# Fitting a helical minibinder to a thioesterase sheet

How does a helix hold on to the open face of a β-sheet? The site we examined, on a PaaI family thioesterase from Bacillaceae, mixed greasy side chains with small hydroxyl groups and had charged residues around its rim. A binder had to cover the nonpolar surface while finding partners for any polar groups it took away from water.

The target sequence was: MGEPSKGNELLQVITEGKQPPNCDLTLQIEANYAQDGIARGVWKVDEKFINGIGVAMGGFVTSAADIMMAYAISSKLSIGQSFASIDLHTTFHRPVRLGDVQVEAKVDRIGKKTAYVLADLFQNDKKVASVVSSVMIL

The starting minibinder, 82 residues long, was: GLEEEIARSRRETEEDFGELLRAMERHLERLVAEIREDAGEGDEEAEEFIAALRRRHIEAVQFIIRFQERYIAEREAAALAQ

Modelled complex:
Amino acid sequence: MGEPSKGNELLQVITEGKQPPNCDLTLQIEANYAQDGIARGVWKVDEKFINGIGVAMGGFVTSAADIMMAYAISSKLSIGQSFASIDLHTTFHRPVRLGDVQVEAKVDRIGKKTAYVLADLFQNDKKVASVVSSVMIL
Amino acid sequence: GLEEEIARSRRETEEDFGELLRAMERHLERLVAEIREDAGEGDEEAEEFIAALRRRHIEAVQFIIRFQERYIAEREAAALAQ
């Protein structure tokens, strides 16, 4: 088979049940779908993500989106391609609290050298955050 | 020749980044529309939030433009050094 790449290895988490990267395990993100530039999963928010005022720290919210974006873009990449984020921008719509957060990422467009990737996060059926990222394809 | 290859590559790169910038703008306008729909007419806090998003967008566009310029310059310098 061809050489492993970041994108190819990442999708094996879903398709073959391989162990996810350490960052997924640390953040408790479970990606369960990644195809055609769309990825979905669950972020399990427990006490270790909660700040002093009772809500999840914004950096963790952004990280959950960033992880799911990696699955989304990887599903559009060929073997041997990789990617690097140029930026990440989060809009916090509602506080995130204890419990499961649904995360959906989507490649909005992909060109030869760049892509634009979106993510929406939902808790209790309400959008809690949206994240966007400009990406270089390597 | 080499000059023609460099010019074609630059044009293709500029077109790709142009499409990226347009996607950023389209998404901003969709986000603004969603915020207004959720908040209803005349919501002052929603309009302040939208204004902040527009300022952030301008900064993001400026950053992407500078990133593109450096990326192109670095690639062309590498090509000429060969």
């Amino acid at each position: 088979m061809g050489e492993p790449s970041k994108g190819n290895e990442l999708l094996q988490v879903i398709t073959e049940g391989k162990q996810p990267p350490n960052c997924d395990l640390t953040l408790q993100i479970e990606a369960n779908y990644a195809q055609d530039g769309i990825a979905r999963g669950v972020w399990k928010v427990d006490e270790k993500f909660i700040n002093g005022i009772g809500v999840a720290m914004g950096g963790f919210v952004t990280s959950a989106a960033d992880i799911m974006m990696a699955y989304a873009i990887s599903s559009k990449l060929s073997i041997g391609q990789s990617f690097a984020s140029i930026d990440l921008h989060t809009t916090f719509h509602r506080p995130v609290r204890l419990g499961d957060v649904q995360v959906e990422a989507k490649v909005d467009r992909i060109g030869k050298k760049t892509a634009y990737v979106l993510a929406d996060l939902f808790q209790n059926d309400k959008k809690v955050a949206s994240v966007v990222s400009s990406v270089m394809i390597l | 020749g080499l000059e023609e290859e460099i010019a074609r590559s630059r044009r293709e790169t500029e077109e790709d980044f142009g499409e990226l910038l347009r996607a950023m703008e389209r998404h901003l306008e969709r986000l603004v529309a969603e915020i207004r729909e959720d908040a209803g007419e005349g919501d002052e806090e929603a309009e302040e939030f939208i204004a902040a998003l527009r300022r952030r967008h301008i900064e993001a566009v400026q950053f992407i433009i500078r990133f593109q310029e450096r990326y192109i310059a670095e690639r062309e310098a590498a090509a000429l050094a060969q």

Every structure and every effect on binding here was computed rather than measured.

In the starting model, the binder's first helix laid F17, L20, A23, M24 and H27 across the strands around target Y116. Binder D16 hydrogen-bonded to the target backbone from K112 to T114 and, like E19, paired with target R109. From the second helix, R56 reached target H89, T90 and T91, while F63, I64, F67 and Y71 covered the patch formed by target I86 and M136.

A script chose the swaps, and each mutant was compared with the incumbent, the best design up to that point.

## A23V and M24Q

With A23V and M24Q in place, the binder was predicted to bind worse. Valine still lay against target R109 and Y116, and glutamine kept methionine's contact with Y116 while adding a hydrogen bond to target S134. Binder H27, however, lost target V132. Extra bulk at 23 or the cost of burying an amide at 24 may have outweighed the new bond. Neither swap was kept.

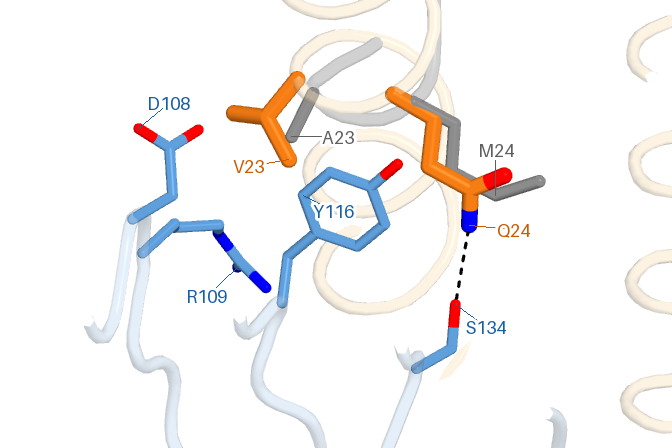
A23V and M24Q, with old side chains in gray, new ones in orange, and target D108, R109, Y116 and S134 in blue. Throughout, dashed lines are the polar contacts of just the one model drawn; a bond that most other predictions lack is treated as absent in the text.

## E19Q and L20E

Adding E19Q and L20E was expected to weaken binding. Position 19 lost its salt bridge to target R109, and the binder adopted a different pose. Where leucine had covered target T114, Y116 and S134, E20 paired with R109 and bonded to the backbone of K112 through T114, the role D16 had played. Perhaps the helix shifted to satisfy the new carboxylate. The starting design stayed.

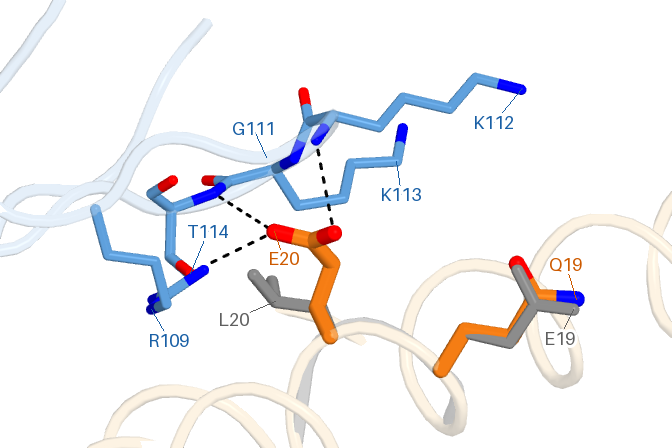
L20E and E19Q near target R109 and G111 through T114, with the old binder laid onto the new pose.

## E19L and H27N

With E19L and H27N, predicted binding went down. Leucine could lean on target R109 but could not pair with its charge. Asparagine retained histidine's contacts with target Y116 and L118 but fell short of V132. Either loss could have mattered, and both swaps were dropped.

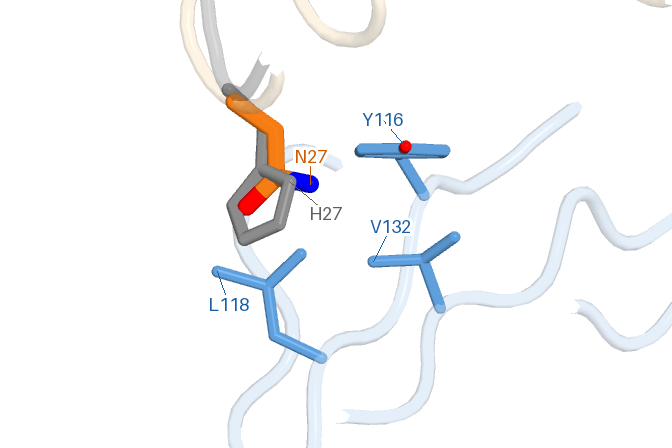
H27N beside target Y116, L118 and V132.

## I64P

The I64P mutant, built from the incumbent, was by far the weaker binder in the prediction. Isoleucine had rested on target I86, and with proline the binder could not be placed reliably. Proline lacks the backbone hydrogen that a helix needs, so it probably distorted the second helix as well as removing a contact.

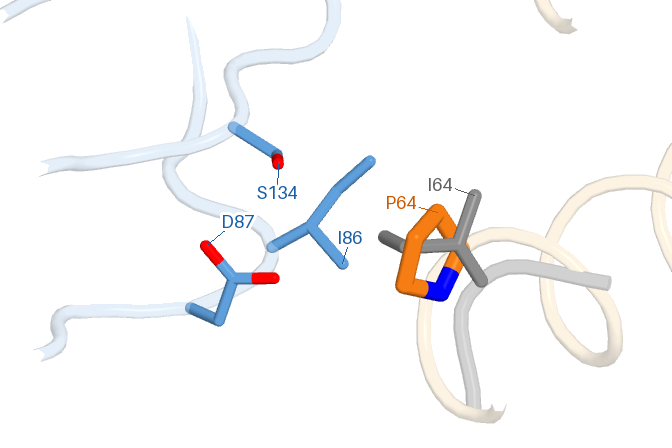
I64P with target I86, D87 and S134.

## F63H

With F63H in place, the binder was predicted to bind better. Phenylalanine had sat against target I86, whereas histidine only grazed it, so the contacts did not explain the gain. A smaller, more polar ring may simply have suited this spot beside a target loop. This mutant became the incumbent.

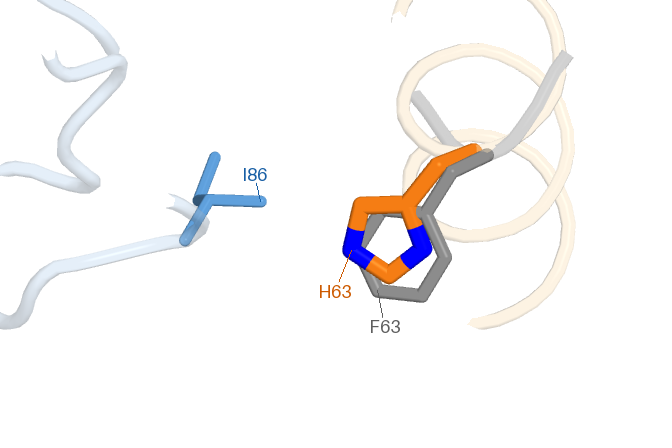
F63H next to target I86.

## R56Y

Introducing R56Y was expected to loosen binding. Arginine had lain along target H89 while hydrogen-bonding to T91 and the backbone of T90. Tyrosine preserved only the H89 contact. Its rigid ring and lone hydroxyl apparently made a poor substitute for a flexible chain tipped with hydrogen-bond donors, and R56 stayed.

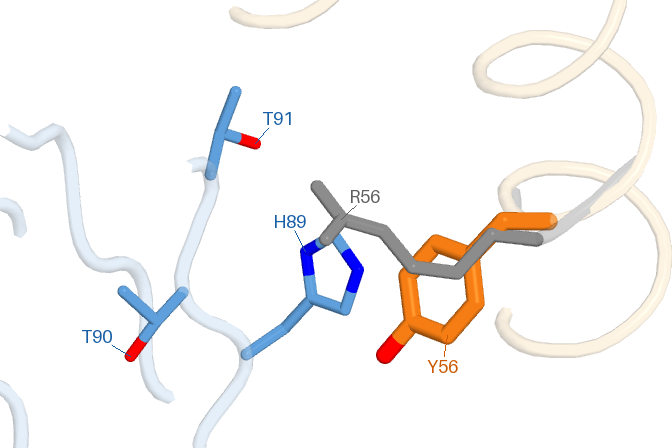
R56Y alongside target H89, T90 and T91.

## A23L and R75A

With A23L and R75A, computed binding fell sharply. Leucine touched target R109 and Y116, as alanine had, but the salt bridges from binder E19 to R109 and from binder R30 to target D108 disappeared. A new one joined binder E12 to target K112, and R75A removed a positive charge near target K113. Crowding at 23 seemed the likelier culprit, although neither swap was tested alone. Both were discarded.

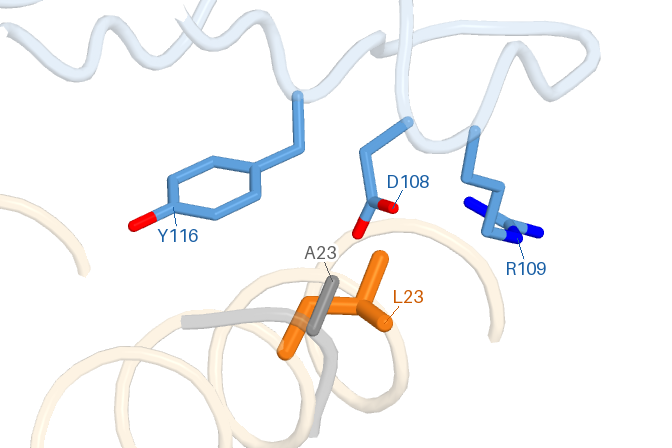
A23L among target D108, R109 and Y116.

## E19D

Built from the incumbent, the E19D mutant was predicted to be neither stronger nor weaker. Aspartate, one carbon shorter, gave up the salt bridge and scarcely reached target R109, while binder T13 lost contact with target K113. That bridge therefore looked dispensable, perhaps because binder D16 also paired with R109. The incumbent kept E19.

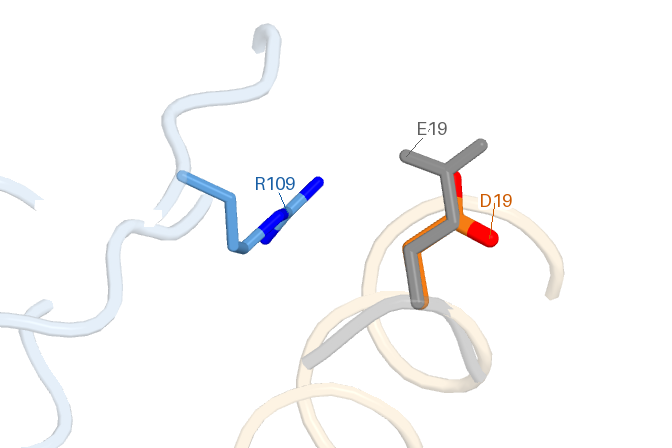
E19D beside target R109.

## L53V

With L53V in place, the modelled binder held the target better. Leucine, on the second helix, had only brushed target T91, and valine made no consistent contact at all. Farther along that helix, though, binder A60 now met target H89. Trimming the side chain may have let the helix settle differently against the sheet. V53 joined H63 in the incumbent.

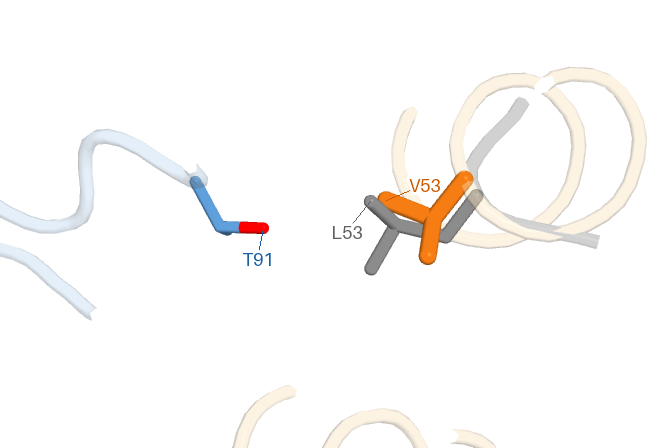
L53V near target T91.

## A23D and L31R

Adding A23D and L31R was expected to make binding much weaker. Aspartate gained a salt bridge to target R109 but also sat near the negative target D108. Arginine traded leucine's packing on target T91 for glancing contact with T91 and H93. Meanwhile, binder D16 rearranged its bonds to target T114, and binder R56 came off target H89. Repulsion and lost packing may both have contributed, and the pair was rejected.

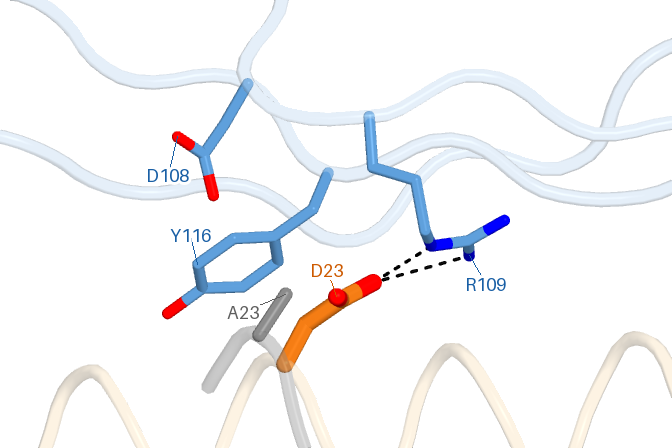
A23D with target D108, R109 and Y116.

## L20S

With L20S, predicted binding dropped steeply. Serine hydrogen-bonded to target R109 and T114, but leucine's spread across T114, Y116 and S134 was gone, and binder A23 lost R109. Water could already offer those polar groups hydrogen bonds, so the new ones probably repaid little of the lost nonpolar burial. L20 remained.

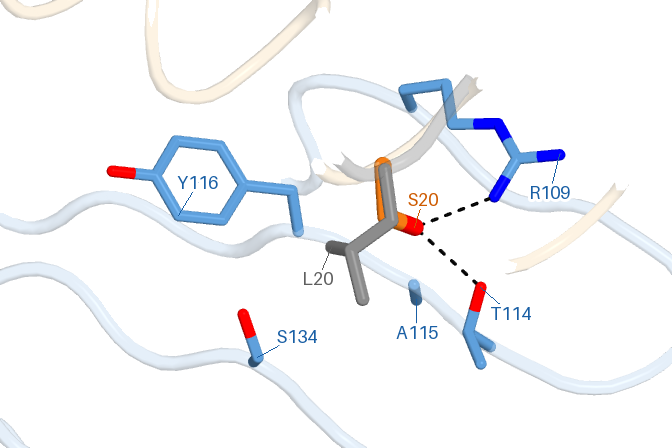
L20S facing target R109, T114, Y116 and S134.

## R56Q and H63F

The mutant carrying R56Q and H63F was computed to bind about as well as the incumbent. Glutamine lost arginine's hold on target H89, T90 and T91. Phenylalanine restored packing on target I86, replacing a hydrogen bond that H63 made to that residue's backbone in the incumbent. The contacts did not explain the tie, and the paired swaps left each one's effect unknown. Neither was carried forward.

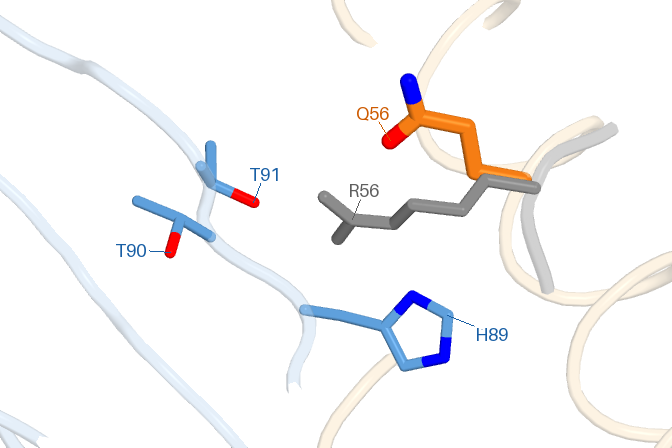
R56Q alongside target H89, T90 and T91.

## I35Y

With I35Y in place, the binder was predicted to bind far worse. Both side chains merely skimmed target H93, but binder R56 lost its hydrogen bond to target T91. That was little visible change for so large a penalty. Possibly the bulky ring disturbed how the binder's helices fitted together. I35 was retained.

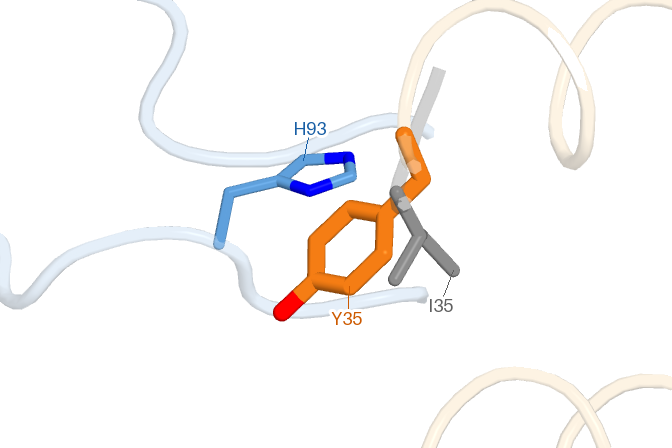
I35Y near target H93.

## E19D, with V53 present

Adding E19D to the incumbent, which now carried V53, was expected to make essentially no difference to binding. Once again, the salt bridge to target R109 dwindled to a marginal contact. This supported the idea that the binder did not depend on that bridge, and the incumbent stood.

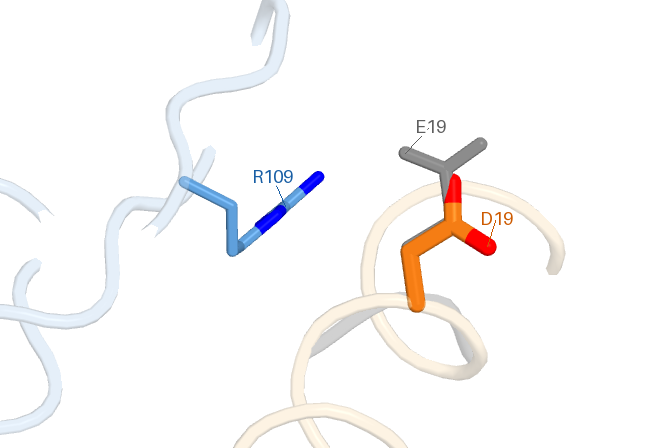
E19D and target R109.

## F67L and R75M

With F67L and R75M, modelled binding declined. Leucine still touched target I86 and M136, and methionine removed the like charge near target K113 without making a lasting contact. Elsewhere, binder R26 paired with target D108, while binder A60 left target H89. Leucine may have covered the greasy patch less fully than the ring, but the swaps could not be judged separately. Neither was kept.

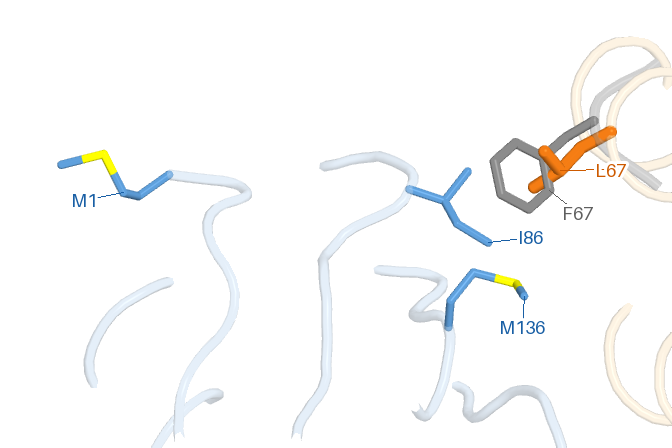
F67L among target M1, I86 and M136.

## A7R

The A7R mutant was, by prediction, neither a stronger nor a weaker binder than the incumbent. Position 7 lay near the start of the first helix, where neither alanine nor arginine engaged the target in any sustained way. The added charge presumably faced water, and it was not adopted.

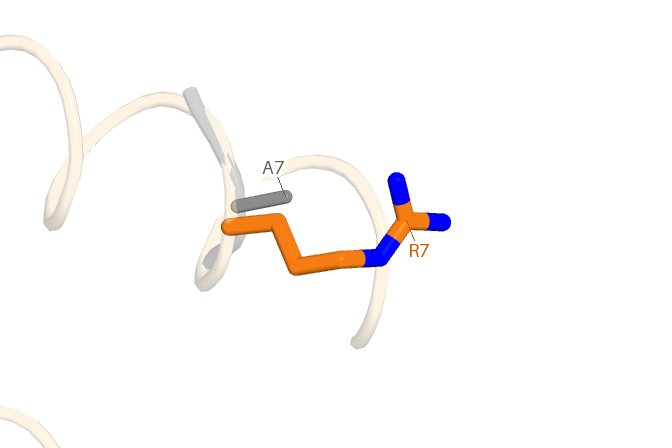
A7R, with no target residue close enough to be drawn.

## H27L

With H27L in place, the binder was computed to bind much worse. Leucine kept target Y116 and L118 but lost V132, just as asparagine had, and a new salt bridge from binder R26 to target D108 did not compensate. Histidine's flat ring seemed to span this patch in a way that greasiness alone could not replace. H27 stayed.

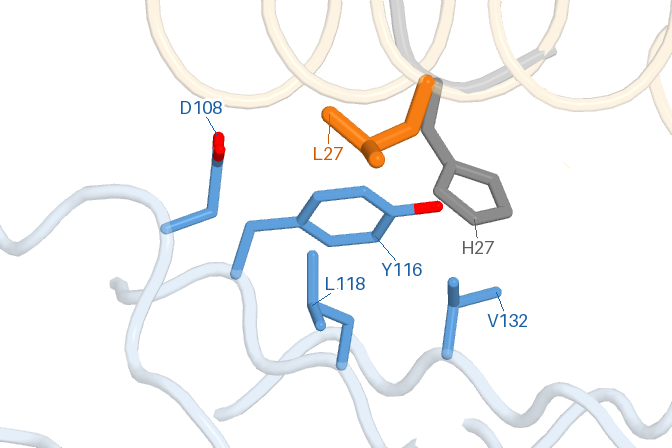
H27L against target D108, Y116, L118 and V132.

## L20K and F67L

Adding L20K and F67L was expected to weaken binding greatly. No dependable pose emerged, so there were no new contacts to read. L20 had covered target T114, Y116 and S134, and F67 had covered target I86 and M136. Since an earlier mutant with F67L had still docked, suspicion fell on lysine, a positive charge in a packed position near target R109. The incumbent was unchanged.

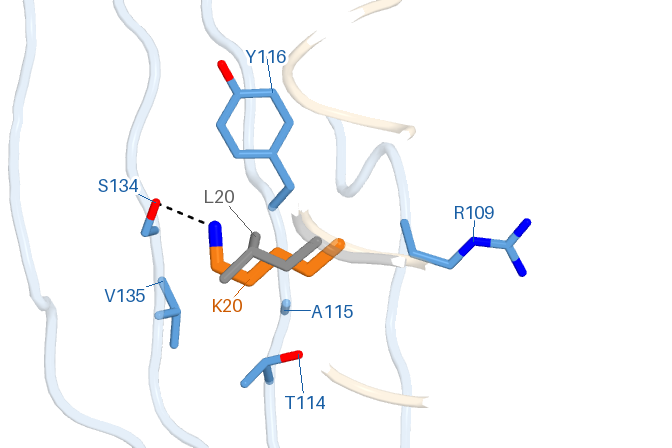
L20K with target R109, T114, Y116 and S134.

## E19D and Q68M

With E19D and Q68M, predicted binding went up. This time aspartate preserved the salt bridge to target R109. Neither glutamine nor methionine at 68 made persistent contact with the target, and binder A60 lost target H89. E19D alone had been neutral on this same incumbent, which pointed to Q68M or to the combination. Methionine may have steadied the second helix, though the contacts offered no clear explanation. Both swaps were kept.

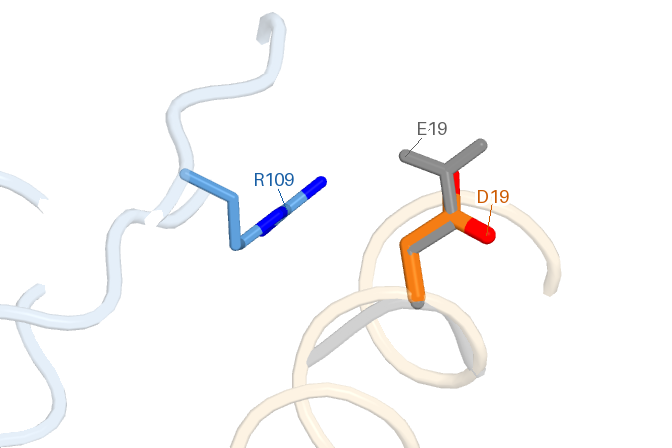
E19D next to target R109.

## E19D, L53V, F63H and Q68M together

The best design overall carried these four swaps. It was predicted to bind far better than the start, and its interface was modelled with confidence.

Its sequence was: GLEEEIARSRRETEEDFGDLLRAMERHLERLVAEIREDAGEGDEEAEEFIAAVRRRHIEAVQHIIRFMERYIAEREAAALAQ

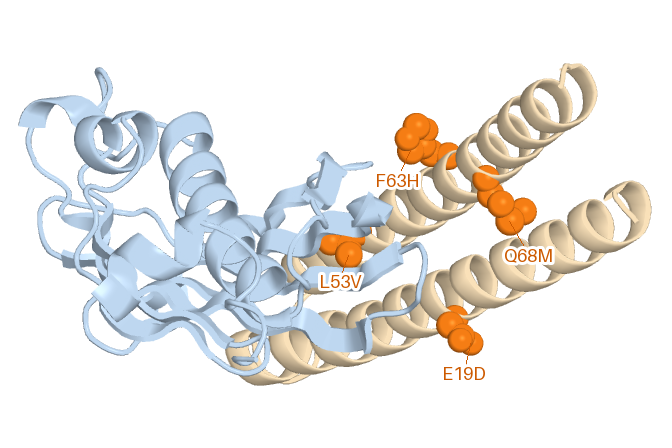
The whole final complex, with the target in pale blue, the binder in pale orange, and side chains that differed from the start as orange spheres.

## What this target asked of a binder

The predictions favored a closely fitted first helix: nonpolar leucine at 20 over target T114, Y116 and S134, small alanine at 23 against R109 and Y116, and histidine at 27 reaching V132. Binder D16 supplied a carboxylate to the target backbone from K112 to T114, although no swap tested it. At the rim, binder D19, R30, E34 and D38 paired with target R109, D108, K127 and R94, respectively, and either acid served at 19.

On the second helix, the favored design covered the target's I86 and M136 patch with hydrophobic I64, F67 and Y71. Arginine at 56 offered hydrogen bonds to target T90 and T91 and was preferred to tyrosine, though one mutant with glutamine held level. The gains came with modest changes around the main contacts: a smaller residue at 53, a polar ring at 63, and methionine at 68 alongside aspartate at 19.

The predictions argued against polar or charged residues at 20, leucine at 27, tyrosine at 35 and proline within the second helix. On the evidence of paired swaps only, they also discouraged larger residues at 23, arginine at 31 and leucine at 67. Several mutants gained a hydrogen bond or salt bridge and still lost predicted affinity, so the models favored preserving the fit over the sheet before adding polar contacts.